# Mutating a minibinder against a SWIM zinc finger protein

The target was a SWIM zinc finger protein from Desulfallas thermosapovorans, possibly a single domain of it.

Target sequence: MLRRLLGKVDDGRFGRALAGMQAGWQWECKERKAGYVEGYVKHGSKQYMVVIERRGRGGTARCSCEDAVKRGVLCKHIAFAAMSELGLAAAARSAHRQLQVLGR

Starting binder sequence: NKFREHIEIIMKIMEKYFKELVKLAPPGSPALIRFKALYPNFMEKLSEIEKNGGSKIELVDLLAEFLEEFLKALEEIKKEKQ

Modelled complex:
């Protein structure tokens, strides 16, 4: 599901999702069950709802951001959410927290 | 061209984490020594993905592997400082 979805994201939006990880974007999962993930991508005071659902061997996704709503594309927020659910962004955020604690 | 840009972003992320680990580790840290030995392997794997026409998924998998090893090293350093 998540890996196939990330493969469909265009290169520009994929790169922007990676940059979001460096910029400290947060993924807050609200519901996780078999074949379904729902949550928010947060950056500063902004937040965007992302839903990812399994369809066959792959998935579909939607986001509340203007890019996704108006263009019907897999936006950078969907890409970031998928990366987070694969453990990438969560691992990076955990690393950041521990670095802050140890650097005190 | 765009794939190369992704490679460069991944390299910068790995370099940032590596530099932070070096700053935090106590002198003679076994965890840092072990991580320093692993770090060139990640750079080699990244180069192989680029050379072989690899996918964005391979980049995500490699970065996840790197962060997993980084977190192990960080946990070990945490114990070394206790």

All structures and binding outcomes here were predicted by computation, and none was measured.

## Round 1: E20I and E75M

Adding E20I and E75M to the binder made no appreciable difference to predicted binding. I20 lay against target L99, as the glutamate had, and M75 made fuller contact with target Q98. Gains elsewhere may have been offset by lost packing at binder I13 and Y17. The starting design remained the baseline.

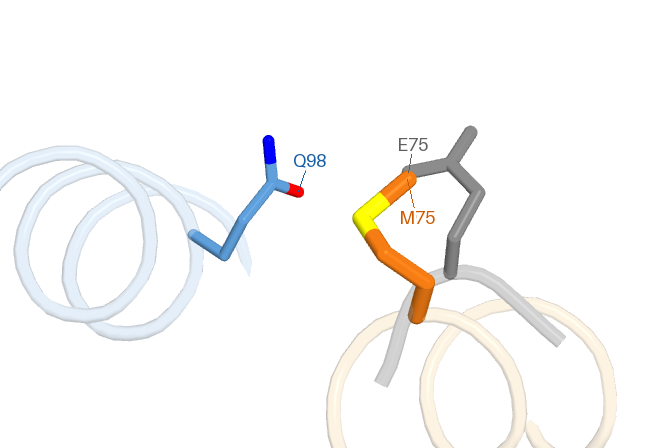
E75M is shown near target Q98, with the old side chain gray, the new one orange and target residues blue. Only one of the repeated predictions is pictured each time, with dashes for its possible hydrogen bonds; only those that persist from model to model count as bonds in the text.

## Round 2: K16E and Y17N

K16E and Y17N left predicted affinity about the same and were not kept. Binder position 16 lost a faint contact with target Q22. In the same first helix, Y17 had rested against target A95 and L99, whereas the smaller asparagine only grazed L99. Those tyrosine contacts appeared dispensable.

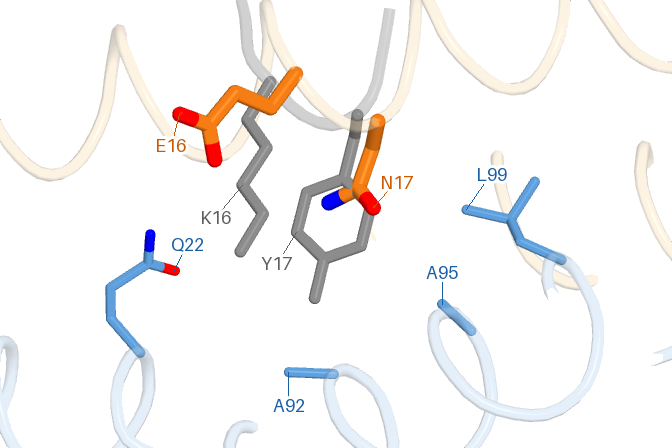
Y17N and K16E are shown with target Q22, A92, A95 and L99.

## Round 3: E20Q and L63E

With E20Q and L63E, predicted binding declined, and the pair was dropped. No reliable pose emerged, so the new contacts were unknown. Binder L63, in the third helix, had sat against target M21 and L88. A charge in that hydrophobic setting was the likelier cause, since position 20 had tolerated isoleucine.

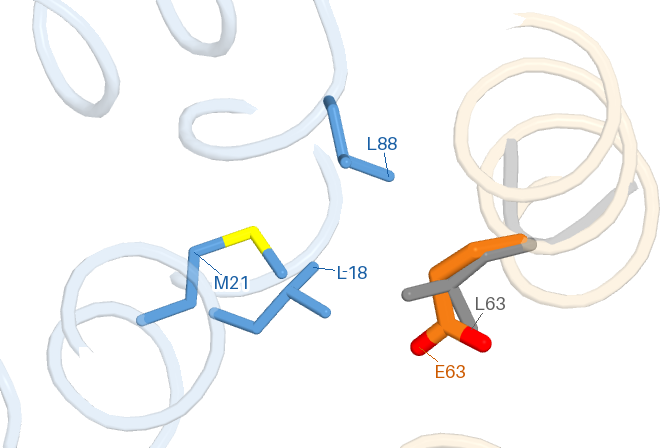
L63E is shown with target L18, M21 and L88.

## Round 4: K2E and V60I

The K2E and V60I variant was predicted to bind about as well as the baseline, which stayed in place. Binder I60 kept valine's contact with target F14 and also reached M83 and L88. Binder E2 hydrogen-bonded to the backbone of target G12 but brought a negative charge close to target D11. Better packing and repulsion may have cancelled.

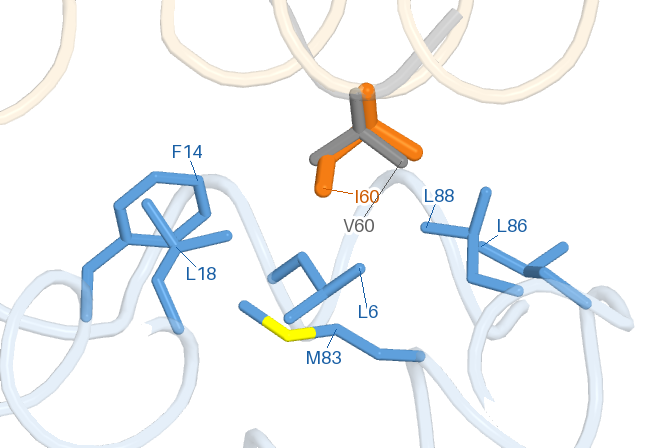
V60I is shown with target L6, F14, L18, M83, L86 and L88.

## Round 5: F3M and F70H

Predicted affinity went up with F3M and F70H, and this variant became the baseline. Neither residue at binder position 3 held a steady target contact, and H70 gave up phenylalanine's packing against target A95 and L99.

The pose shifted: binder Y17 and E20 also left that patch, while H6 and I13 gained target L18, and K12 gained target Q22. The benefit may have come from this reseating, though neither mutation could be credited alone.

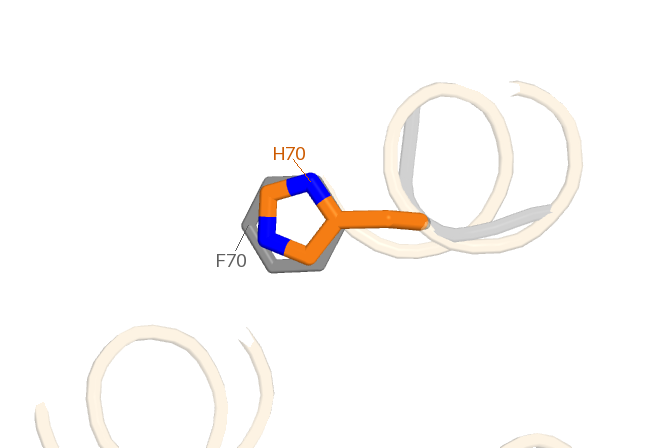
F70H is shown with the old binder laid onto the new pose, with no target residue close enough to draw.

## Round 6: I10V and E50G

Introducing I10V and E50G had little effect on expected binding, and neither was retained. Binder V10, though shorter than isoleucine, still reached target L18. Position 50, in the binder's second helix, had no lasting target contact before or after.

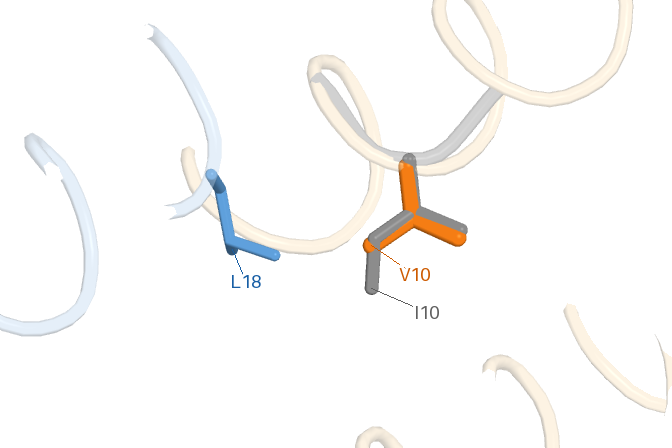
I10V is shown with target L18.

## Round 7: K16A and E68D

K16A and E68D lowered predicted affinity and were discarded. Binder A16 lost lysine's contact with target Q22. Binder E68 had lain along target A90, A91 and S94 and hydrogen-bonded to S94, but D68 held none of these contacts. Binder K72 also lost its hydrogen bond to that serine. Aspartate, one methylene shorter, probably preserved the charge without the necessary reach.

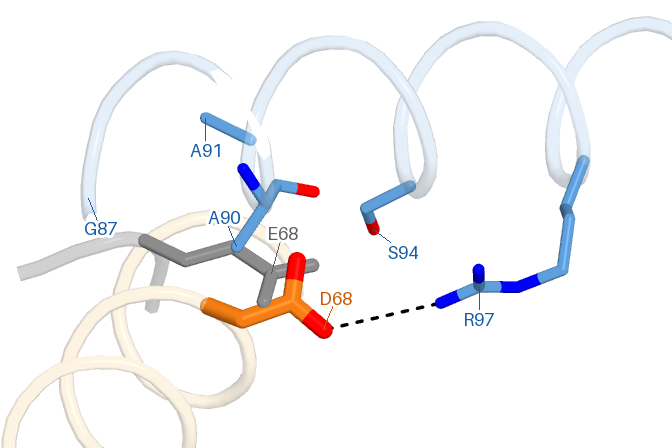
E68D is shown with target G87, A90, A91, S94 and R97.

## Round 8: I57L and L63K

The result of I57L and L63K was a steep decline in predicted binding, so the baseline stood. The complex could not be modelled with confidence. Binder I57 had touched target L6, and binder L63 target M21. Both charges tried at position 63 had now accompanied an uncertain pose, which cast more suspicion on the lysine than on the conservative change at 57.

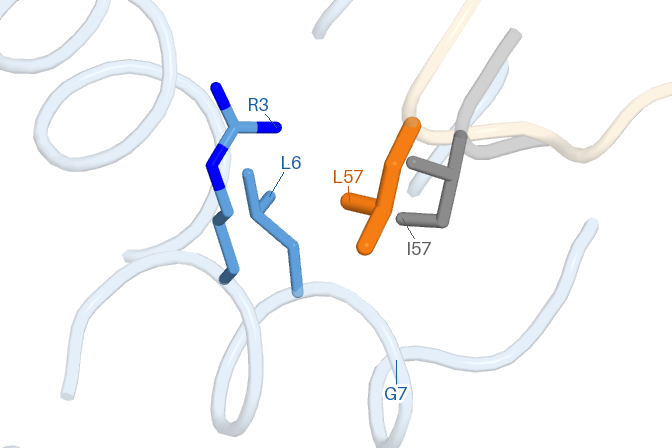
I57L is shown with target R3, L6 and G7.

## Round 9: K2H and I9L

The K2H and I9L variant was a better predicted binder and became the baseline. Binder H2 stayed against target D11, as lysine had. Binder I9 had touched only target L18, whereas L9 spread across G15, L18 and A19. Leucine branches farther from the backbone and may have better filled the space over the small glycine and alanine, although H2 could also have contributed.

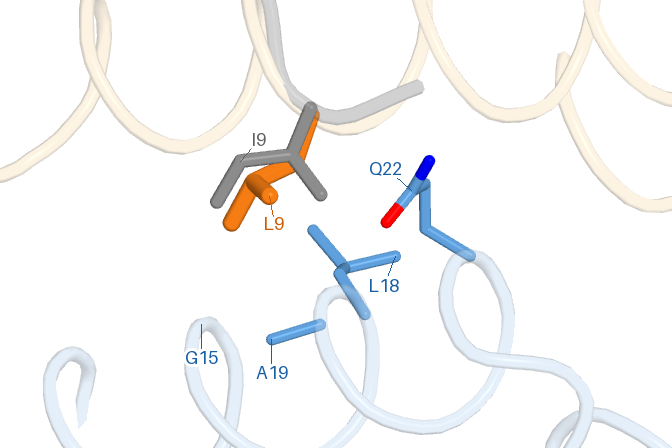
I9L is shown with target G15, L18, A19 and Q22.

## Round 10: H6L and E75R

Predicted affinity fell sharply with H6L and E75R, and both were rejected. Binder H6 had hydrogen-bonded to the backbone at target D11 and G15 while fitting against D11, F14 and L18. Leucine, whose side chain cannot form hydrogen bonds, kept only F14, and the pose moved. Position 75 had no steady contact either way, making loss of the histidine the more plausible cause.

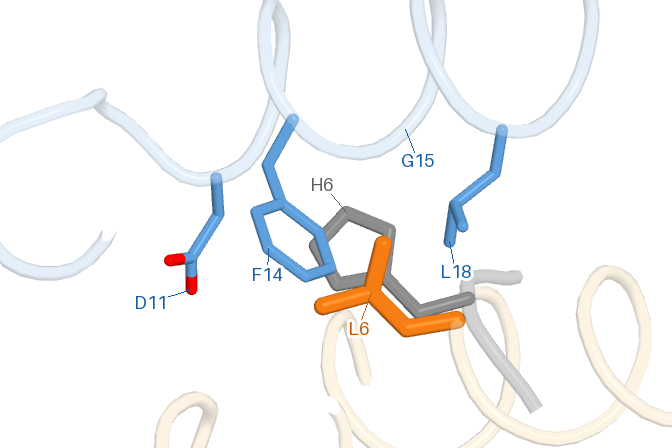
H6L is shown with target D11, F14, G15 and L18.

## Round 11: D61A and E75K

Adding D61A and E75K weakened predicted binding, and the baseline was unchanged. Binder D61 had formed a salt bridge with target R3, which alanine merely brushed. The pose shifted and binder L63 left target M21. With K75 making no stable contact, the missing charge pair offered the simplest explanation.

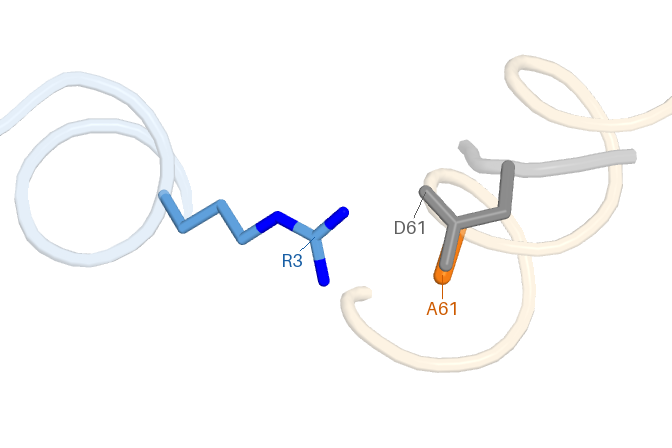
D61A is shown with target R3.

## Round 12: S47A and E75S

S47A and E75S kept computed affinity roughly level and were not carried forward. Neither binder position engaged the target steadily, before or after. Glutamate thus seemed unnecessary at 75, although a penalty for positive charge there remained possible.

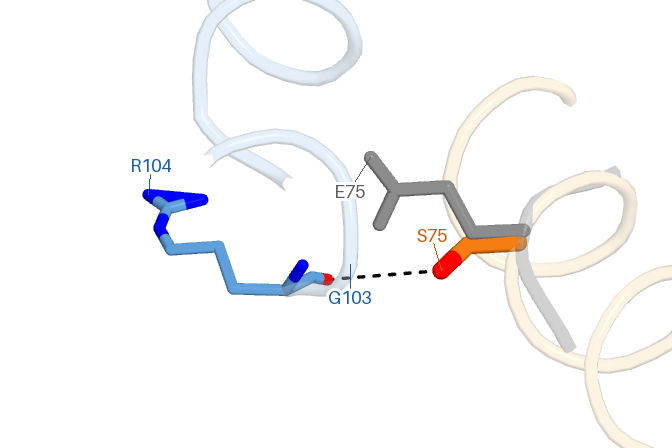
E75S is shown near target G103 and R104, with the old binder laid onto the new pose.

## Round 13: I13D and D61I

I13D and D61I brought a large decline in predicted binding and were set aside. Binder I13 had covered target L18, M21 and Q22, but aspartate retained only Q22. Binder I61 could not replace the salt bridge to target R3, and the pose changed. Each mutation plausibly hurt, one putting charge beside a hydrophobic surface and the other removing a complementary charge.

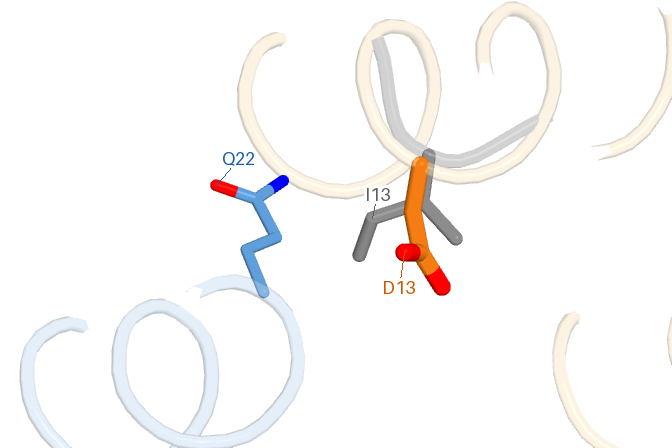
I13D is shown with target Q22, with the old binder laid onto the new pose.

## Round 14: K56E and L71V

The K56E and L71V variant was a far worse predicted binder than the baseline and was dropped. Binder K56 had formed a salt bridge with target D11 and a hydrogen bond to the backbone of target V9. Glutamate lost both and set its negative charge near D11, and the pose shifted. Binder V71 kept target A91 and added A95, so the charge reversal was the stronger suspect.

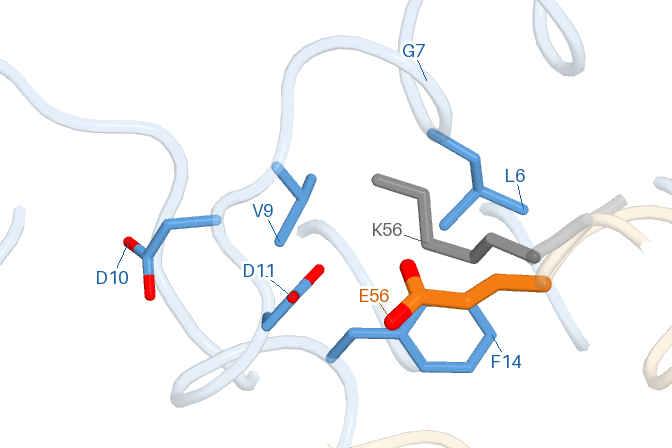
K56E is shown with target L6, G7, V9, D10, D11 and F14.

## Round 15: K12Y and K72H

Predicted affinity dropped greatly with K12Y and K72H, and neither was kept. Binder Y12 still met target Q22, as lysine had, while position 72 lost only a slight contact with target S94. These small differences did not explain so large a loss.

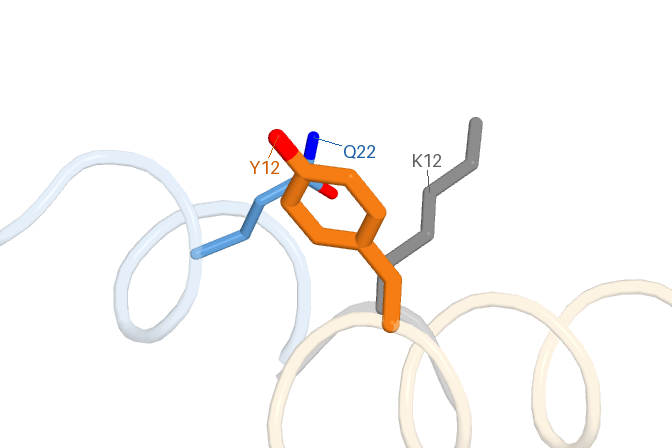
K12Y is shown with target Q22.

## Round 16: I57L and L74E

Adding I57L and L74E tightened predicted binding, giving a new baseline. Binder I57 had by now only skimmed target R3 and G7, whereas leucine settled against R3. Neighboring binder K56 gained a hydrogen bond to the backbone of target G7, and binder K72 came to rest against target S94.

Position 74 had no steady target contact in either form, so a closer fit around 57 was a reasonable, though unproven, explanation. The result also pointed to L63K as the cause of the decline in round 8.

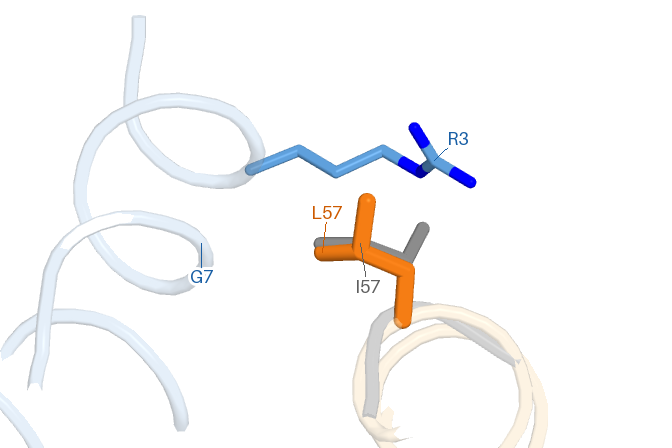
I57L is shown with target R3 and G7.

## Round 17: L9I and L63M

L9I and L63M lowered predicted affinity substantially and were discarded. Binder I9 touched target L18 and Q22 but gave up G15 and A19, consistent with the interpretation of round 9. Binder M63 kept target M21 and added L18, yet nearby binder L67 lost M21. Both mutations preserved hydrophobicity, suggesting that shape mattered at one or both sites.

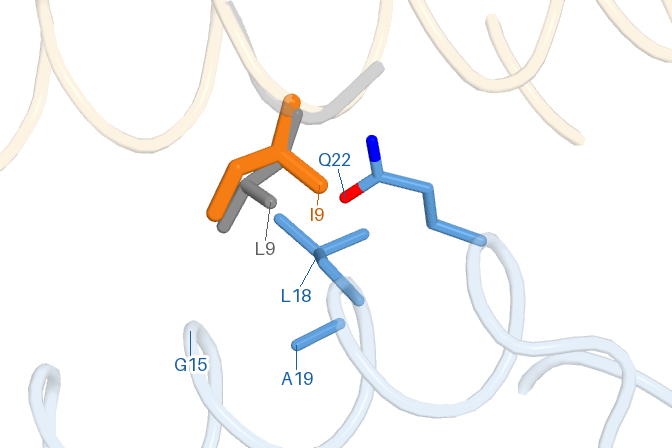
L9I is shown with target G15, L18, A19 and Q22.

## Round 18: K12H and E68V

With K12H and E68V, modelled binding declined, and the baseline was retained. Binder H12 remained against target Q22. Binder V68 preserved the packing with target A90 and A91 but could not hydrogen-bond to S94. As in round 7, losing that bond accompanied weaker predicted binding, though replacing K12 might also have been costly.

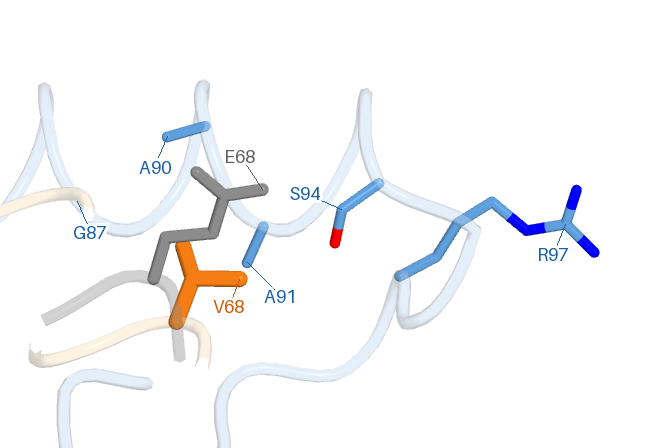
E68V is shown with target G87, A90, A91, S94 and R97.

## Round 19: K16F and L63W

The K16F and L63W variant was predicted to bind far less well than the baseline and was not adopted. Binder F16 lost the contact with target Q22. Binder W63 kept target M21 and reached M83, but binder L9 lost target G15 and A19, and binder L67 lost M21. The bulky ring may have disturbed the surrounding fit.

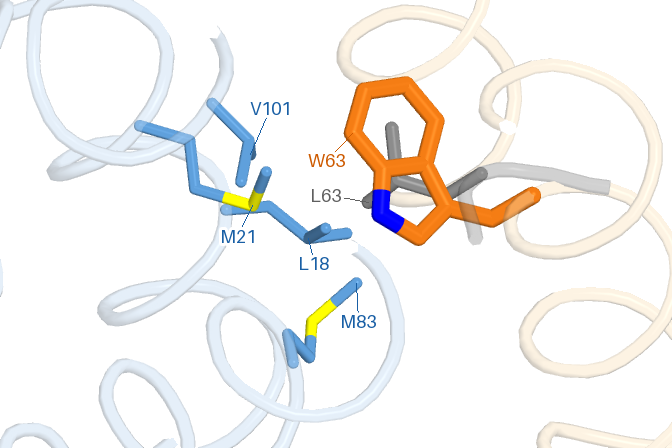
L63W is shown with target L18, M21, M83 and V101.

## The final design

The best design came from round 16 and carried K2H, F3M, I9L, I57L, F70H and L74E. It was predicted to bind far better than the starting design, with a confidently modelled interface.

Final binder sequence: NHMREHIELIMKIMEKYFKELVKLAPPGSPALIRFKALYPNFMEKLSEIEKNGGSKLELVDLLAEFLEEHLKAEEEIKKEKQ

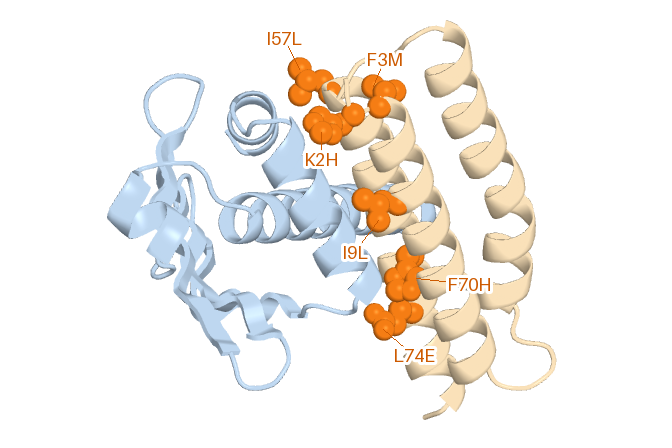
The final complex is shown with the target pale blue, the binder pale orange and side chains that differ from the start as orange spheres.

## What the target wants from a binder

Because mutations came in pairs, preferences at single positions remained inferences. The predictions favored a well-fitted hydrophobic core from the binder's first and third helices: L9 across target G15, L18 and A19, I13 against target L18 and M21, and L63 against target M21. Binder positions 10 and 60, facing target L18 and F14, accepted either valine or isoleucine.

Around this core, the predictions favored polar groups with the right charge and reach. Binder H6 bonded to the target backbone at D11, K56 paired with target D11, D61 paired with target R3, and E68 reached target S94. Leucine at binder position 57 also suited target R3. Contact with target A95 and L99 appeared expendable.

The predictions disfavored charge at binder positions 13 and 63, changes of size or shape at 63, isoleucine at 9, and loss of the hydrogen bonds or salt bridges at 6, 56, 61 and 68. They also favored keeping binder K12 beside target Q22, although the contacts did not reveal why.